# Designing a helical minibinder against CGI121

The site on CGI121, a subunit of the EKC/KEOPS complex, here from leotiomyceta, posed a problem of shape and charge. Its helices and neighbouring loops presented a largely nonpolar surface, with both acidic and basic side chains nearby. A binder had to cover that surface while accommodating those charges.

Target sequence: MSTLETIALPHLPQHHLCVGLFKDVKNAAFLRQQLLAGNADFEYAFLDASVVISRMQFLAASFRGINDYASNRMKSHNVHSEIVFSFSPNNNIAESFRRFGISDTTQNVLAIKVLSPEMTAESVSQHLLQNIEGEPVDVSDANFAEVADQARLRKIYKLNVQTKKNAATVSKASEFKELETSILGVMALKGS

Starting binder sequence: DDDDDESDDERRERRRRRLLRKRIKFIKEAERLAKELGNDDEQYLAAYIVSIGAALIKKAKNN

Backbone model:
């Protein structure tokens, strides 16, 4: 059974993350309906994993969302929706959920929970494993690379017109790192 | 420069590319500094990147 990951956040001692990556999800529509219904038991950041390229991307979005929550600068309704919003290259909340949130047909889901002091990672992990009909896998850059849609990511972040200099000398690892760096730059300097 | 033939779309694209290059440079510098300071653990790097970004945005708005 794959293990969900608990991540301690520097400078945010009351806010740990519980994170799970799920492949071949069969019930994205059910999960989305719980979010739309405002079911407090399902307050998660559910991301379509096709638009998540790496651990650094979701960590940066999570830090941004929690910082905005803790500083009373949120643009959305709760810390988890703020994390989804923080992936976006712009300040359009509805567009952020369309691009990065799950749809009824999403097949690979990254689930992020910000743990409050009264929650345990174990209870959150059990709830995710019981309610997501999919295969839990390691939350790793290798597994993100398997399911990420780099063409879609370049379109969303407007990286399609990037210069082609050094293309003949760029390895696949360098292309991945340059895409990740570009995404982080767009995310980190967005005004929220 | 009274005879500017550049279209509005070309001007917007040039500004967009310049901004993107600046953002990439800041991420690379943040990664470099984190490594020099021995804080290249991904949790610390993510927090550092977000903090620098927030500070730069606040400075630009207060000019």
């Amino acid at each position: 059974m794959s293990t969900l990951e608990t991540i301690a956040l520097p400078h945010l001692p009351q806010h740990h993350l519980c994170v799970g990556l799920f492949k071949d999800v069969k019930n994205a529509a059910f999960l989305r309906q719980q979010l739309l219904a405002g079911n407090a038991d399902f307050e998660y950041a559910f991301l379509d994993a096709s638009v998540v390229i790496s651990r650094m991307q979701f960590l940066a979005a999570s830090f941004r969302g929690i910082n905005d929550y803790a500083s009373n600068r949120m643009k959305s309704h709760n810390v988890h929706s703020e994390i989804v919003f923080s992936f976006s290259p712009n300040n359009n909340i509805a567009e952020s959920f369309r691009r990065f949130g799950i749809s009824d047909t999403t097949q690979n889901v990254l689930a992020i929970k910000v743990l409050s002091p009264e929650m345990t990672a174990e209870s959150v992990s059990q709830h995710l494993l019981q309610n997501i009909e999919g295969e839990p896998v390691d939350v790793s850059d290798a597994n993100f690379a398997e399911v990420a849609d780099q063409a879609r990511l370049r379109k969303i972040y407007k990286l399609n017109v990037q210069t082609k200099k050094n293309a003949a000398t760029v390895s696949k690892a360098s292309e991945f790192k340059e895409l990740e760096t570009s995404i982080l730059g767009v995310m980190a300097l967005k005004g929220s | 420069d009274d005879d500017d033939d550049e279209s509005d779309d070309e001007r917007r694209e040039r500004r967009r590319r310049r901004l993107l290059r600046k953002r990439i440079k800041f991420i690379k510098e943040a990664e470099r500094l984190a490594k020099e300071l021995g804080n290249d653990d991904e949790q610390y790097l993510a927090a550092y990147i977000v903090s620098i970004g927030a500070a730069l945005i606040k400075k630009a708005k207060n000019n």

All structures and outcomes here were computed predictions of binding, not measurements.

The 63-residue binder was modelled with two helices against the target. The first lay along target Thr181 to Leu189, and the second crossed Pro10 and the helix spanning Arg55 to Arg64. Every mutation below was in the binder, and each variant was compared with the parent sequence, meaning the best design up to that point.

## A46V

A46V underperformed heavily in silico. Binder Ala46, in the second helix, had nestled against target Leu59 and Ala60, whereas the valine variant could not be placed reliably. The space probably suited a methyl group but not a branched side chain.

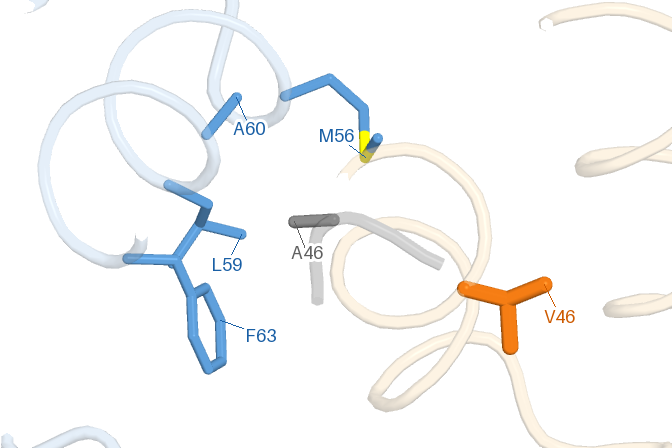
A46V overlaid on the parent's pose near target Met56, Leu59, Ala60 and Phe63, with the old side chain gray, the new one orange and target residues blue. In every panel, a dashed line is a polar contact in that particular model; some don't hold up in repeat predictions, and the text doesn't count them.

## L20V

With L20V, the modelled interface deteriorated sharply. Leu20 in the binder's first helix had rested on target Leu159, and no dependable binding mode remained. Valine's shorter reach or its β-branching, which helices tolerate poorly, may have been responsible.

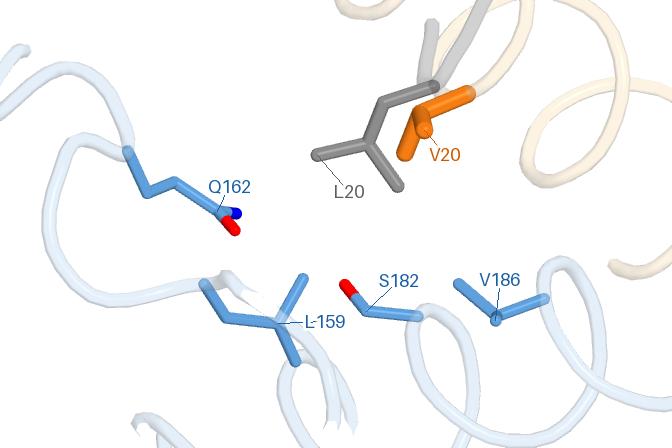
L20V overlaid on the parent's pose beside target Leu159, Gln162, Ser182 and Val186.

## E31Q/A46E

E31Q/A46E underperformed by a wide margin in silico, leaving the binder's placement uncertain. Gln31 lacked the charge for the salt bridge that binder Glu31 had made with target Lys177, while Glu46 brought a carboxylate to the nonpolar spot by target Leu59 and Ala60. Either could have hurt.

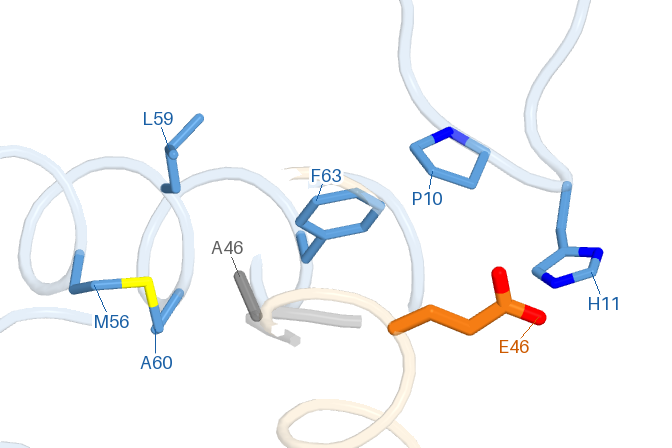
A46E overlaid on the parent's pose near target Met56, Leu59, Ala60 and Phe63.

## Y44E

Y44E left the modelled interface essentially level. Like the tyrosine in the binder's second helix, glutamate touched target Pro10, and it added a hydrogen bond to His11. The aromatic ring therefore seemed dispensable, but the mutation was not kept.

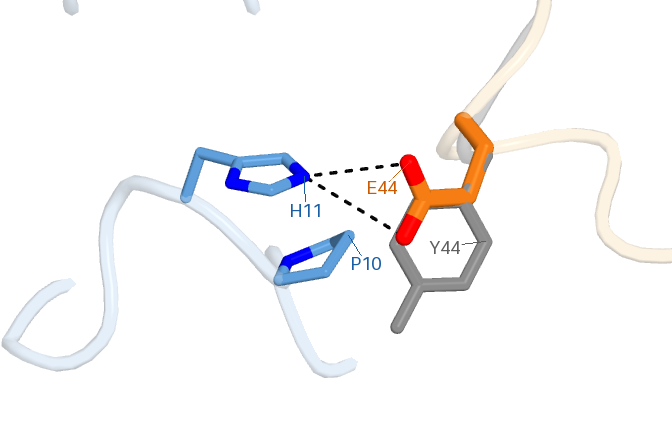
Y44E beside target Pro10 and His11.

## G53Y

The modelled interface deteriorated severely with G53Y. Gly53 in the binder's second helix had only grazed target Ala188 and Leu189, and the variant had no credible docked arrangement. That light contact probably reflected a close approach of the helix, with no room for a ring.

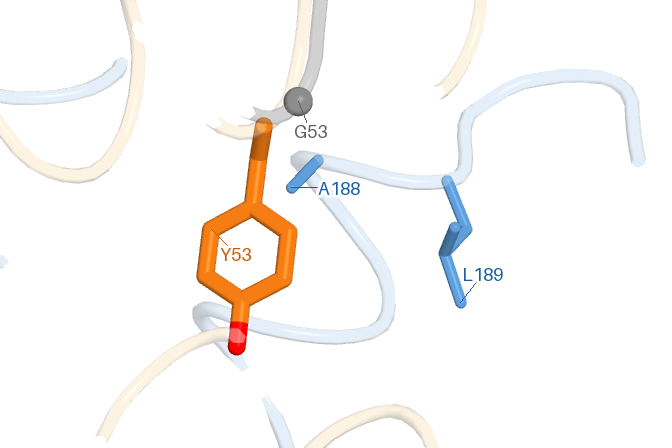
G53Y beside target Ala188 and Leu189.

## E13G/I49Y

E13G/I49Y greatly underperformed in silico, and its position on the target was unresolved. Binder Glu13 had made no consistent target contact, while Ile49 had brushed target Met56, Leu184 and Ala188. Glycine might have loosened the first helix, or tyrosine might have crowded the interface.

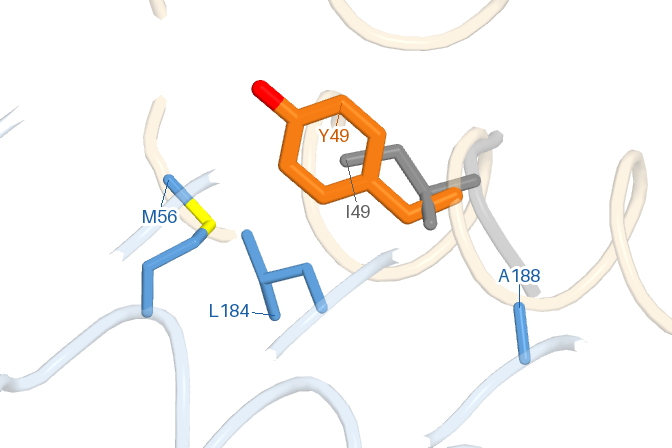
I49Y among target Met56, Leu184 and Ala188.

## V50A

V50A underperformed in silico. Val50 in the binder's second helix had contacted target Ala60, Phe63 and Arg64, but alanine reached only Arg64, suggesting an underfilled hydrophobic patch. The first helix also traded contacts, with binder Leu20 moving from target Leu159 to Gly185.

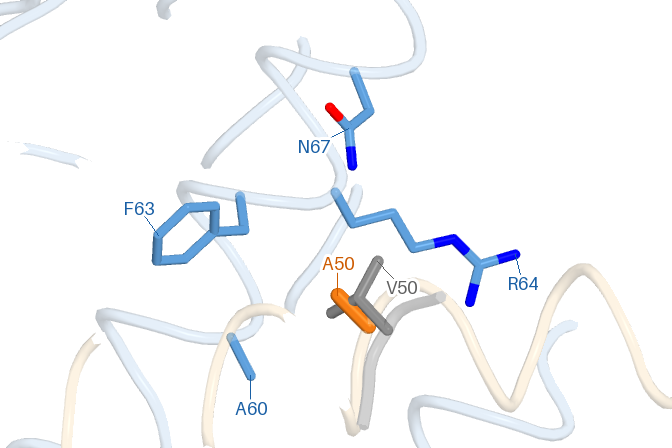
V50A near target Ala60, Phe63, Arg64 and Asn67.

## E42R

After E42R, the modelled interface deteriorated drastically, and no trustworthy complex emerged. Glu42 in the binder's second helix had lain against target Arg55 and Leu59, forming a salt bridge with the former. Reversing its charge presumably turned attraction into repulsion.

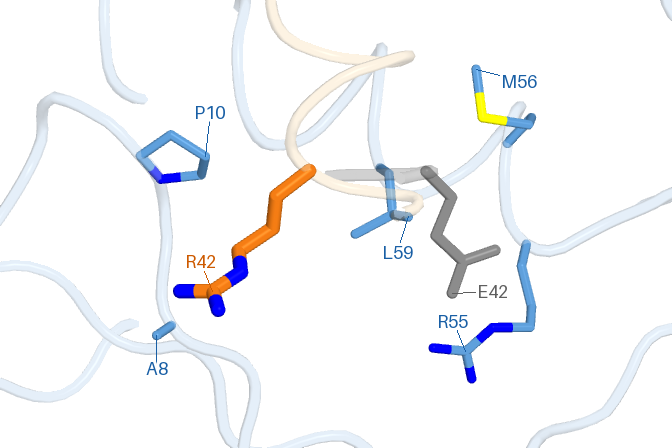
E42R overlaid on the parent's pose near target Arg55, Met56 and Leu59.

## A46K

A46K underperformed markedly in silico. The fit of binder Ala46 against target Leu59 and Ala60 gave way to an ill-defined complex. Valine, lysine and glutamate (the last alongside E31Q) had all fared similarly here, which pointed to size as the shared difficulty.

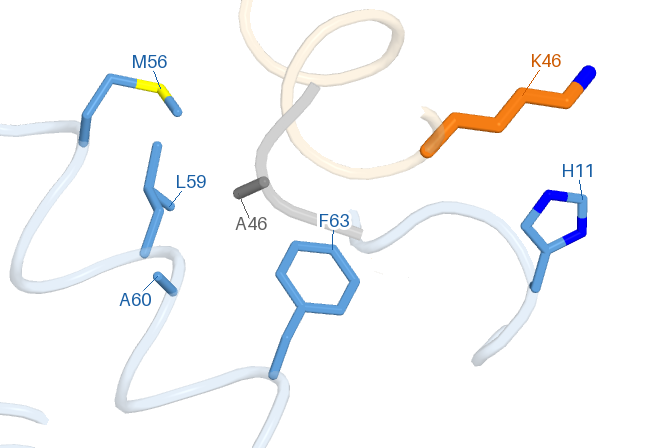
A46K overlaid on the parent's pose near target Met56, Leu59, Ala60 and Phe63.

## Q43L/V50Q

The modelled interface deteriorated with Q43L/V50Q. Binder Leu43 kept glutamine's contacts with target Ile7 and Pro10 and added Leu59. Binder Gln50, however, lost target Ala60 and Phe63, retaining only Arg64, and the first helix lost hydrogen bonds to the target backbone. The resemblance to V50A made position 50 the likelier cause, although the mutations were not separated.

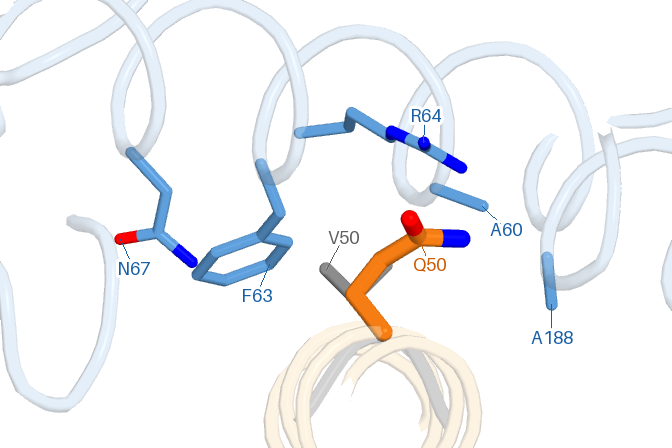
V50Q near target Ala60, Phe63, Arg64 and Asn67.

## E42P/V50L

In silico, E42P/V50L underperformed severely and yielded no reliable structure of the complex. Proline at binder position 42 could not form the salt bridge with target Arg55 and might have distorted the helix. Leucine at 50 may also have been too bulky for valine's place against target Ala60 and Phe63, but its own effect remained unknown.

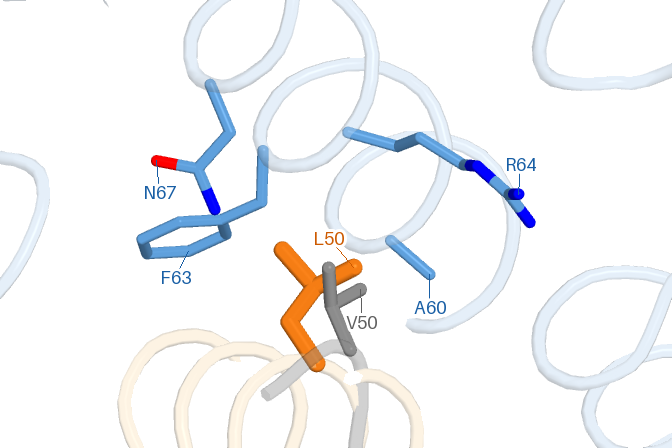
V50L near target Ala60, Phe63, Arg64 and Asn67.

## L20H/A47V

L20H/A47V outperformed the parent sequence in silico and replaced it. In the binder's second helix, Val47 kept alanine's contact with target Phe63 and also reached Pro10, plausibly filling spare nonpolar space. Binder His20 only skimmed target Leu159 and Ser182, so leucine's firmer contact with Leu159 appeared not to be essential. Binder Arg23 gained target Val186, although both it and Arg16 lost hydrogen bonds to the target backbone. Neither mutation could be credited alone.

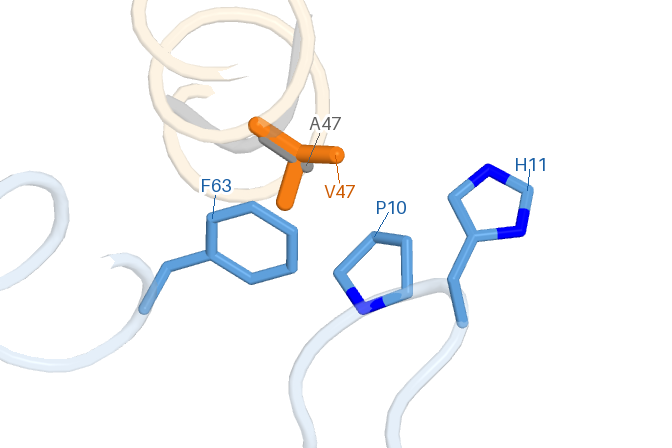
A47V beside target Pro10, His11 and Phe63.

## Q43E

Q43E improved the modelled interface and was carried forward with L20H/A47V. Binder Glu43 retained glutamine's contacts with target Ile7 and Pro10 and added Leu9. Yet it sat near the like-charged target Glu5, while binder Glu42 lost target Leu59 and approached Asp141. A closer fit to the loop may have helped, but these mixed changes did not clearly explain the gain.

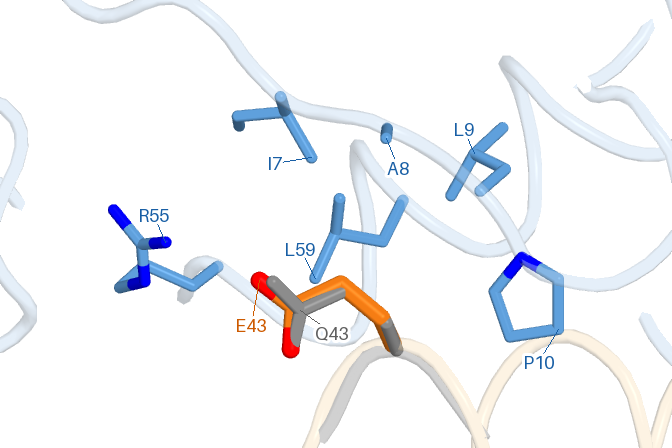
Q43E near target Ile7, Leu9, Pro10, Arg55 and Leu59.

## L45I

L45I performed about as well as the parent sequence in silico and was not adopted. Both isomers at this position in the binder's second helix leaned on target Met56, suggesting that the contact was fairly insensitive to branching.

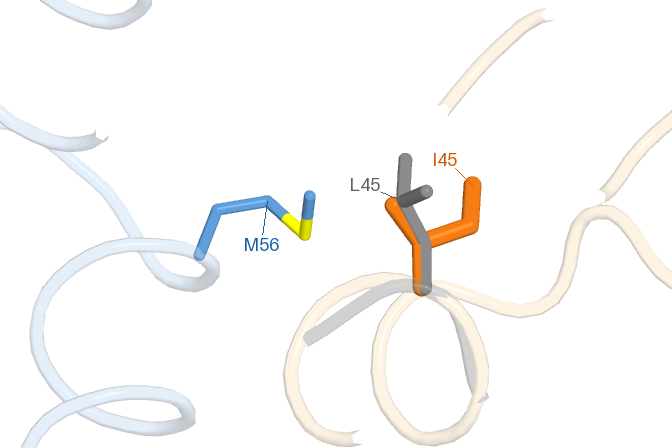
L45I beside target Met56.

## G53N

G53N caused a large deterioration of the modelled interface. Where binder Gly53 had skirted target Ala188 and Leu189, asparagine left no convincing bound arrangement. Since it is much smaller than tyrosine, the result strengthened the inference that little side chain could fit here.

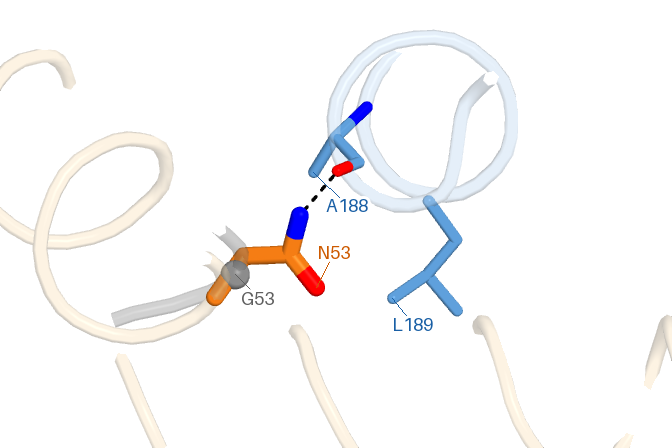
G53N beside target Ala188 and Leu189.

## R23M

With R23M, the modelled interface improved, and the mutation was kept. Arg23 in the binder's first helix had lain across target Gly185, Val186 and Leu189. Methionine covered Gly185, Ala188 and Leu189, where an uncharged, flexible chain probably suited the nonpolar surface better.

Binder His20 now contacted target Gly185 and Val186 and hydrogen-bonded to the Ser182 backbone, and binder Glu43 was no longer close to target Glu5. Against these gains, binder Phe26 lost target Leu189 and binder Ile27 lost Gly185.

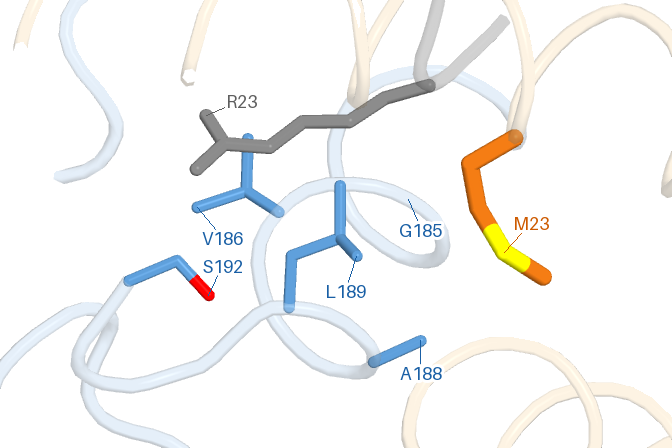
R23M near target Gly185, Val186, Ala188 and Leu189.

## Final design

The best design carried L20H/R23M/Q43E/A47V. It far outperformed the starting binder in silico, and its interface was predicted with confidence.

Final binder sequence: DDDDDESDDERRERRRRRLHRKMIKFIKEAERLAKELGNDDEEYLAVYIVSIGAALIKKAKNN

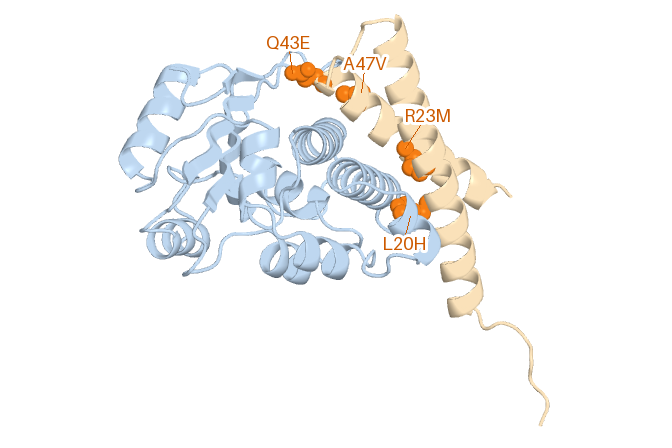
The final complex, with the target pale blue, the binder pale orange and side chains that differ from the start as orange spheres.

## What the predictions favored at this site

The predictions favored nonpolar side chains of closely matched size along the binder's second helix: alanine at 46 against target Leu59 and Ala60, valine at 50 against Ala60 and Phe63, and glycine at 53 beside Ala188 and Leu189. Valine at 47 bridged target Pro10 and Phe63, though it was tested only with His20. Binder position 44 accepted tyrosine or glutamate, and 45 accepted leucine or isoleucine.

On the first helix, they favored methionine over arginine at 23, facing target Gly185, Ala188 and Leu189. Histidine at 20 fitted alongside it, while binder Ile24 and Ile27, never varied, covered target Thr181, Ser182 and Leu184. Glutamate was favored at binder position 42, paired with target Arg55, and at 43, by the Pro10 loop. Binder Glu31 paired with target Lys177, but its contribution was never isolated.

The predictions argued against larger residues at binder positions 46 and 53, a positive charge at 42, valine at 20, and a smaller or, less certainly, polar residue at 50.